User: The target is ribosome hibernation promoting factor.

Target sequence: MQVNISGHQLEVTKPLREYVELKLKKLEGHFDKITNVQVTMAVEKLKQKIEATLHIHGGEVVANAEHDDMYAAIDLLTDKLDRQLLKHKEKQQSILKGANAR

Starting minibinder sequence: MSERELVELAERLVERLFRGEPPEELEQFRQRIRNIPSGPDFRDKIKEVVLRAFGVVQRKRPEKAEEIDRLVEAFLAQ

Folding the sequences together gives this model.
């Protein structure tokens, strides 16, 4: 899994980068077909904003979050990504079951 | 490094991070560290708590960021 992190109006510090990578590693453990992740972090009027695009088999998953605290925003983001990855997995499983069951 | 050794290291780091801050925040992170369950995710969970503590202090004291970055990097290398 390749992770690219960009900051806009925000310095992406080593601890912040480590936190993003740690949370994404946990997602990869649950869904091992993630190949590339693009993360953008920004600050706007004290709001910490984050967006991620995950490249997976069969498409992309995009989520965003914001909070007063960037670490909390990362938590919200990874929760959303986890839900979307689960949804994608269930959708693919449903397609396979439909093809087999007729 | 054992789970007990990681807890001791993390508690010392958090004590240093919150030097000069209200004691309630330090105690909250101490409890988070002590309540991390044993298991295969222990190292990742303790890293998460330490990085969250860093985030709190960095937001309150941005001038400390370089000092704190060095401390956190040393912890992550364990």

All structures and binding effects here are predictions, so experiments might show something different.

What happens with Leu51→Tyr in the binder?

Reply: Predicted affinity is lower, so the starting design remains the reference. Leu51, on binder helix 3, rests against the target's Glu18 and Tyr19. Tyrosine brings a larger ring and a polar hydroxyl, but the candidate has no reliable bound arrangement to show which matters.

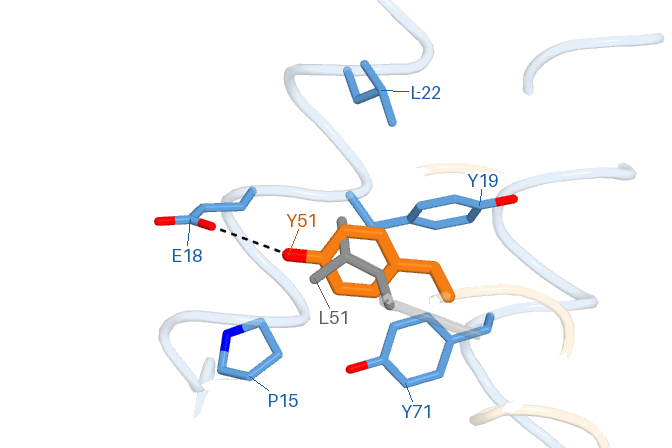
Leu51→Tyr beside target Glu18 and Tyr19, with the old side chain gray, the new one orange and target residues blue. Each close-up shows one of several predicted models, with close polar atoms joined by dashes; the text counts only contacts that most of the models share.

User: What about Asp44→Ser/Arg52→Phe?

Reply: This candidate ranks far lower and cannot be placed confidently. On the reference's helix 3, Asp44 touches target Leu22, while Arg52 forms salt bridges with target Asp69 and Asp75, lies against Tyr71 and hydrogen-bonds to its backbone. Phenylalanine cannot supply those polar links, though either replacement could be responsible.

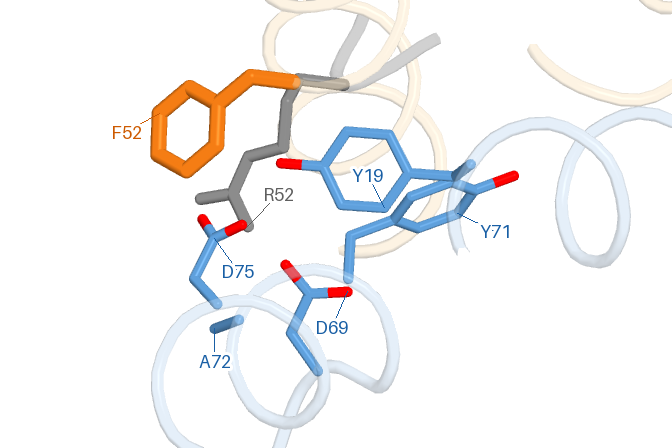
Arg52→Phe near target Asp69, Tyr71 and Asp75.

User: How does Glu48→Asp fare?

Reply: The modelled interaction gets much weaker. Glu48, on binder helix 3, lies along target Tyr19 and Leu22 and pairs with Lys23. Aspartate keeps the charge but may be too short to do the same, although its contacts are uncertain.

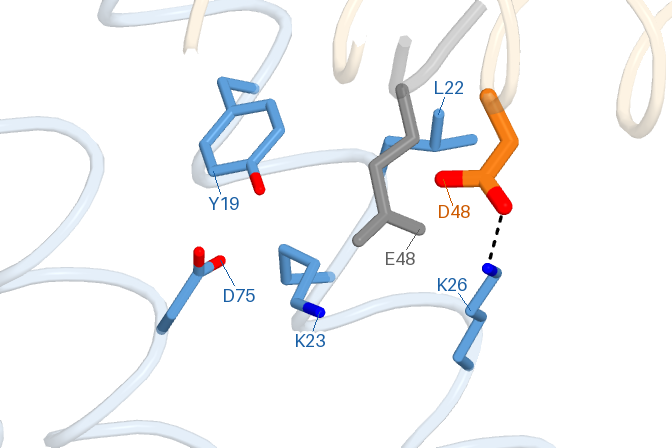
Glu48→Asp with target Tyr19, Leu22 and Lys23.

User: And Glu48→Arg?

Reply: It is expected to reduce affinity sharply. Binder Glu48 sits near the like-charged target Asp75, which arginine might suit, but reversing the charge forfeits the salt bridge to target Lys23. No dependable pose emerges. Taken with aspartate, this suggests that both length and negative charge matter.

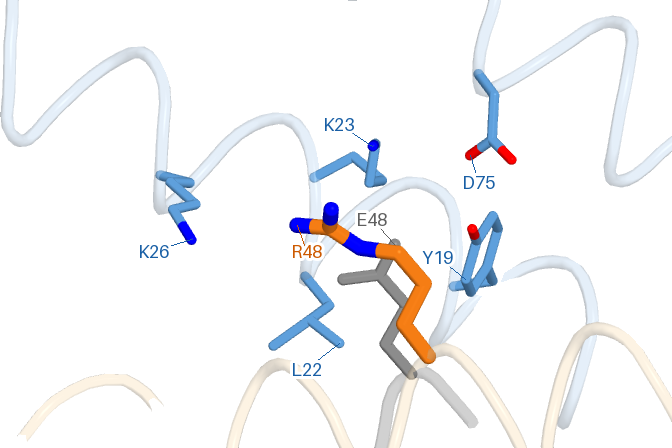
Glu48→Arg near target Lys23, Lys26 and Asp75.

User: What does Leu51→Phe do?

Reply: Predicted affinity decreases greatly. Leucine's contacts with target Glu18 and Tyr19 give way to an uncertain binding mode. Phenylalanine is also hydrophobic, so the difficulty may be fitting a ring into these surroundings.

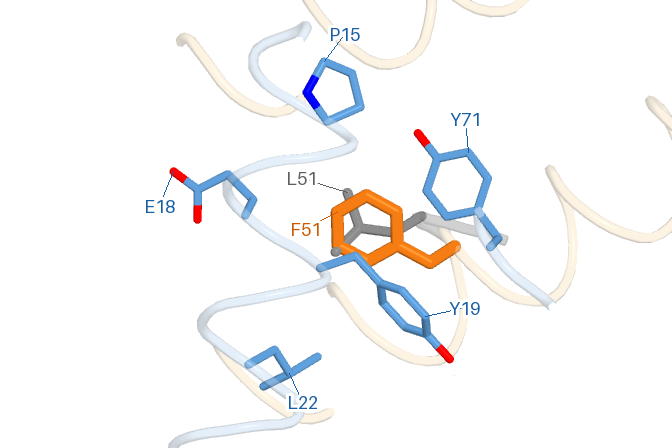
Leu51→Phe beside target Glu18, Tyr19 and Leu22.

User: And Leu51→Ala?

Reply: That ranks much lower, with no well-defined placement on the target. Alanine's methyl group probably cannot fill the space leucine occupies against target Glu18 and Tyr19.

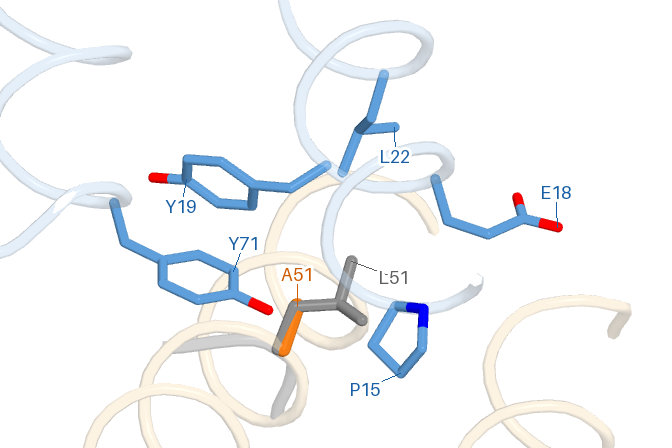
Leu51→Ala, overlaid on the reference pose, near target Glu18 and Tyr19.

User: What is the effect of Arg52→Glu?

Reply: The modelled interaction gets weaker. Binder Arg52 pairs with target Asp69 and Asp75, which would presumably repel glutamate, though the new contacts cannot be read reliably.

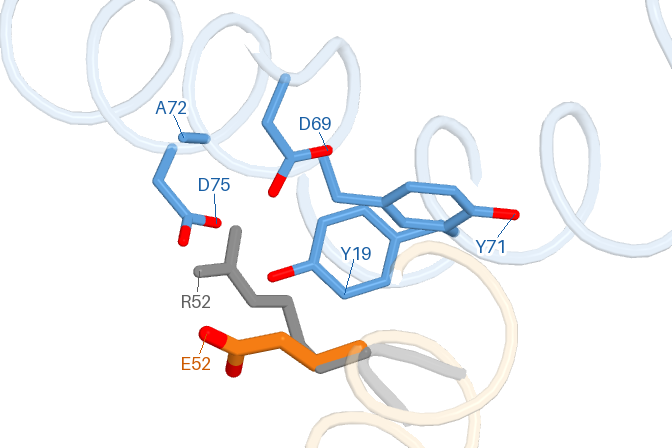
Arg52→Glu, superimposed on the reference pose, with target Asp69 and Asp75.

User: How about Arg52→Asn?

Reply: Predicted affinity is far lower, and the binder's position is unresolved. Short, neutral asparagine cannot reproduce arginine's salt bridges and may not reach target Tyr71. Since it fares worse than glutamate, charge alone does not explain the size of the loss.

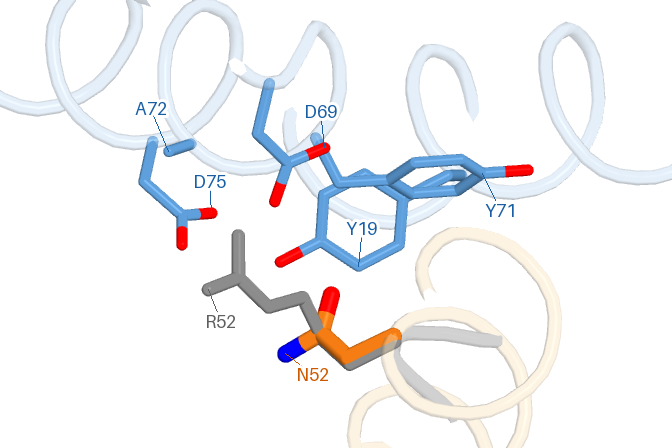
Arg52→Asn, laid onto the reference pose, near target Asp69, Tyr71 and Asp75.

User: What comes of Arg59→Asp/Glu73→Ile?

Reply: The pair is expected to reduce affinity greatly. In the reference, Arg59 on helix 3 hydrogen-bonds to the backbone of target Asp68, and Glu73 on helix 4 makes a salt bridge with target Lys14. The candidate has no trustworthy pose. Placing an acid near target Asp68 may be unfavorable, but the two effects cannot be separated.

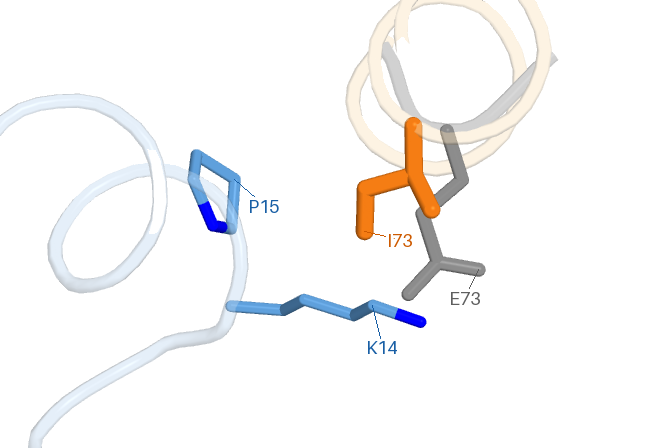
Glu73→Ile beside target Lys14 and Pro15.

User: And Glu73→Met?

Reply: Predicted affinity increases, and this candidate becomes the reference. Methionine gives up the salt bridge but still leans on target Lys14 and also reaches Pro15. Its flexible, nonpolar chain plausibly suits lysine's hydrocarbon stem and the proline ring. The gain comes despite binder Arg52 losing its hydrogen bond to target Tyr71, and binder Val72 leaving target Pro15.

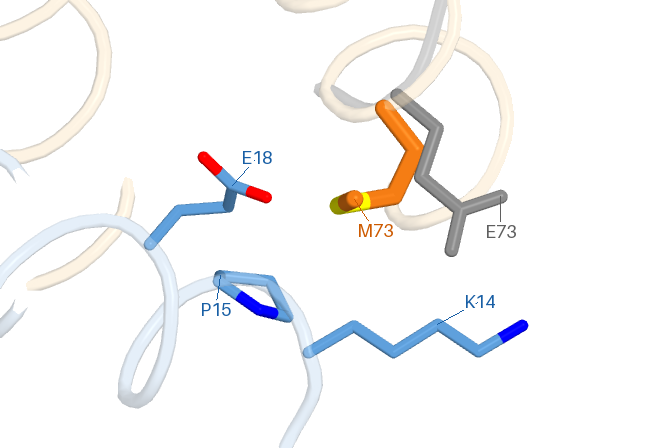
Glu73→Met with target Lys14, Pro15 and Glu18.

User: With Met73 in the binder, what does Leu51→Phe do?

Reply: It ranks lower than the new reference. Leucine here touches target Pro15, Glu18 and Tyr19, and the ring adds Leu22 and Tyr71. Binder Phe54 also meets target Tyr71, but binder Arg52 loses touch with target Tyr19, as does binder Leu76 with target Glu18. The broader contact may come at the expense of neighboring side chains.

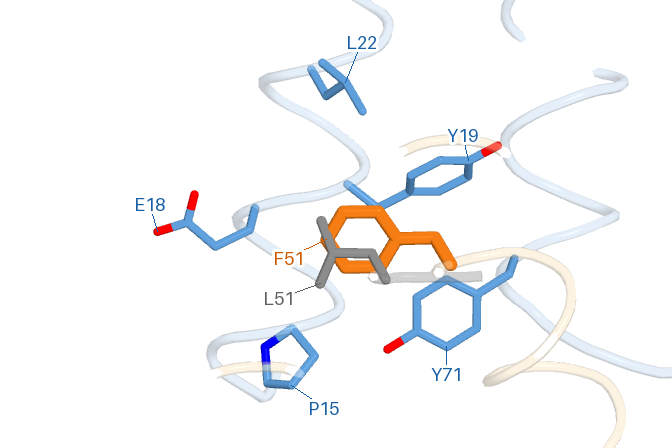
Leu51→Phe among target Pro15, Tyr19, Leu22 and Tyr71.

User: What about Leu51→Ile?

Reply: Predicted affinity decreases. Isoleucine keeps target Glu18 and Tyr19 but trades Pro15 for Tyr71, and binder Asp69 also parts from target Pro15. Branching next to the backbone may fit this helical site less well.

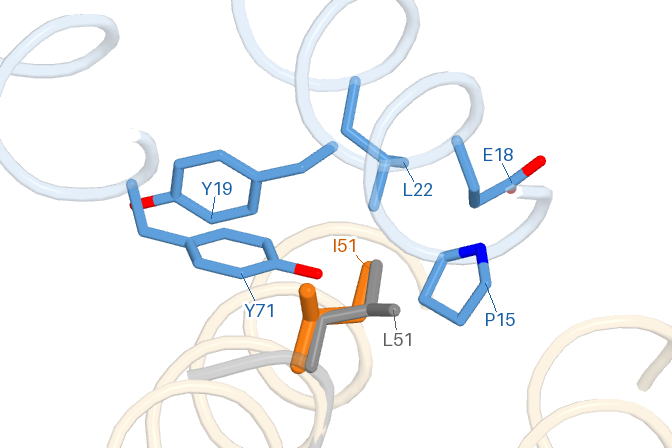
Leu51→Ile near target Pro15, Glu18, Tyr19 and Tyr71.

User: How does Phe54→Leu/Glu66→Ala compare?

Reply: The modelled interaction gets stronger, so both replacements join Met73 in the reference. Leu54, on binder helix 3, touches target Pro15 as phenylalanine does, while position 66 on helix 4 has no persistent target contact in either form. Elsewhere, binder Asp44, Glu48 and Gln58 gain packing against target Lys26, Lys23 and Thr13, respectively, while losses include Asp44's salt bridge to target Lys25. Leucine may ease crowding and alanine may stabilize its helix, but neither can be credited alone.

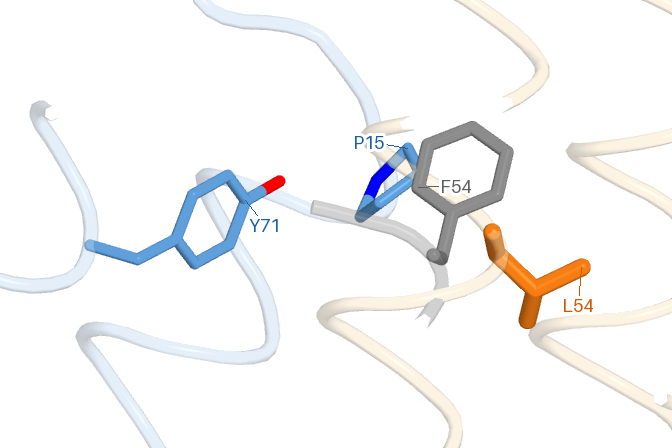
Phe54→Leu beside target Pro15 and Tyr71.

User: What happens with Asp44→Gln/Leu51→Trp?

Reply: This candidate ranks far lower. In the reference, Asp44 touches target Lys26 and Leu51 meets target Glu18 and Tyr19, whereas the candidate finds no convincing placement. Tryptophan may be too bulky, though glutamine could contribute.

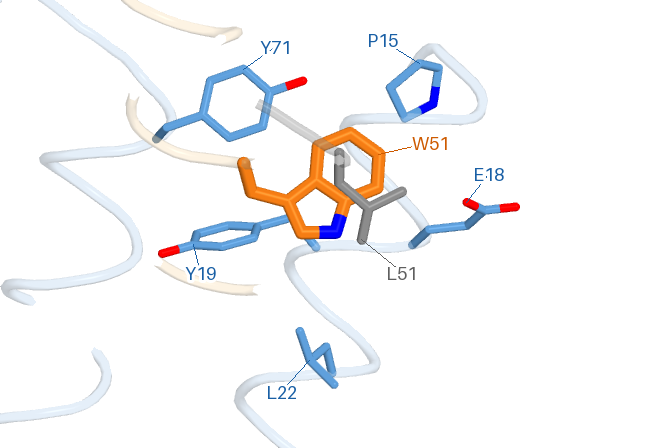
Leu51→Trp with target Glu18, Tyr19 and Leu22.

User: And Leu51→Phe on the reference carrying Leu54, Ala66 and Met73?

Reply: Predicted affinity is much higher, and Phe51 is carried forward. The ring retains leucine's contacts with target Glu18 and Tyr19 and extends to Pro15, Leu22 and Tyr71. Binder Arg52 now gains contact with target Tyr19 and Ala72, and binder Asp44 recovers its salt bridge to target Lys25, although some contacts, such as binder Gln58 with target Thr13, disappear.

The ring touches these same residues when Met73 is the only other replacement, yet ranks lower there. A plausible reading is that the smaller Leu54, a helical turn away, lets it settle without disturbing its neighbors, though a role for Ala66 is not excluded.

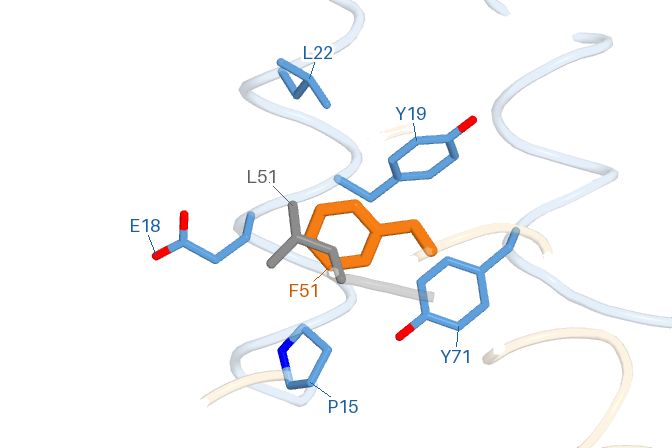
Leu51→Phe amid target Pro15, Glu18, Tyr19, Leu22 and Tyr71.

User: What does Arg12→Glu do?

Reply: The modelled interaction gets much weaker. Neither residue at this site on binder helix 1 consistently touches the target, yet binder Phe51 loses target Leu22, and binder Arg59 loses its salt bridge to target Asp68. The effect appears indirect, and the contacts do not reveal its cause.

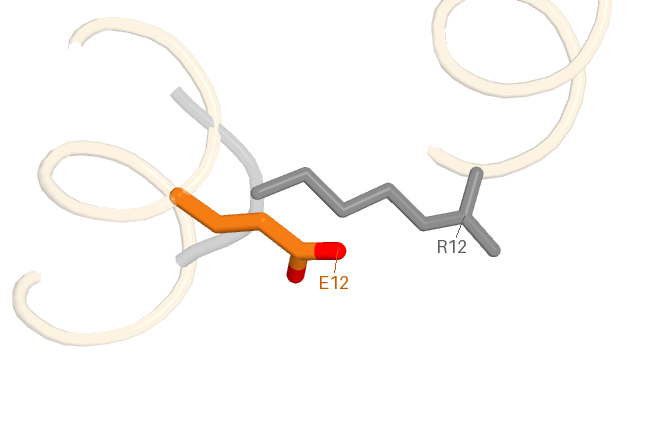
Arg12→Glu, with no target residue near enough to draw.

User: And Glu3→Arg?

Reply: Predicted affinity is essentially unchanged, so the reference stays. This position is also on binder helix 1 and makes no lasting target contact before or after.

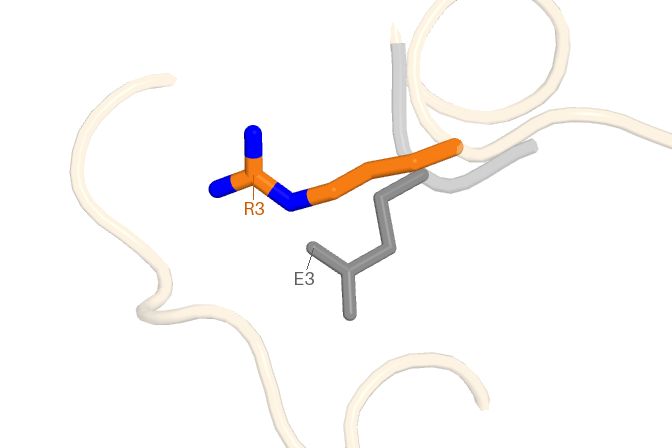
Glu3→Arg, with no target residue within drawing range.

User: Which design is best overall?

Reply: The one carrying Leu51→Phe/Phe54→Leu/Glu66→Ala/Glu73→Met, which ranks far higher than the start and has a confidently predicted interface.

Its sequence: MSERELVELAERLVERLFRGEPPEELEQFRQRIRNIPSGPDFRDKIKEVVFRALGVVQRKRPEKAAEIDRLVMAFLAQ

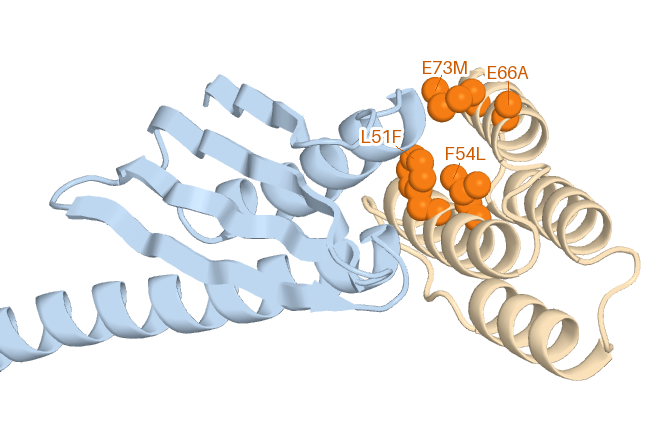
The whole final complex, with the target pale blue, the binder pale orange and side chains that differ from the start as orange spheres.

User: What does this target want from a binder?

Reply: The predictions favor a nonpolar center flanked by complementary charges, presented on binder helices 3 and 4. At the center, binder Phe51 covers target Pro15, Glu18, Tyr19, Leu22 and Tyr71, but it is favored only alongside Leu54 and Ala66. Binder Leu54 lies against target Pro15 and Tyr71, and a flexible, nonpolar Met73 spans target Lys14, Pro15 and Glu18.

Around this, the predictions favor a long acid at binder position 48, reaching target Lys23 and Lys26, and arginine at 52, pairing with target Asp75 while resting on Tyr19, Tyr71 and Ala72. Binder Asp44 and Arg59 add salt bridges to target Lys25 and Asp68, respectively, although neither is replaced on its own.

In the binder, the predictions argue against shortening Glu48 or reversing its charge, replacing Arg52, and putting glutamate at position 12, even though it lies outside the interface. At position 51, alanine, isoleucine and tyrosine rank lower where tried, as does tryptophan paired with Gln44. That position is best judged together with its neighbors, since the same phenylalanine can lower or raise predicted affinity depending on the rest of the binder.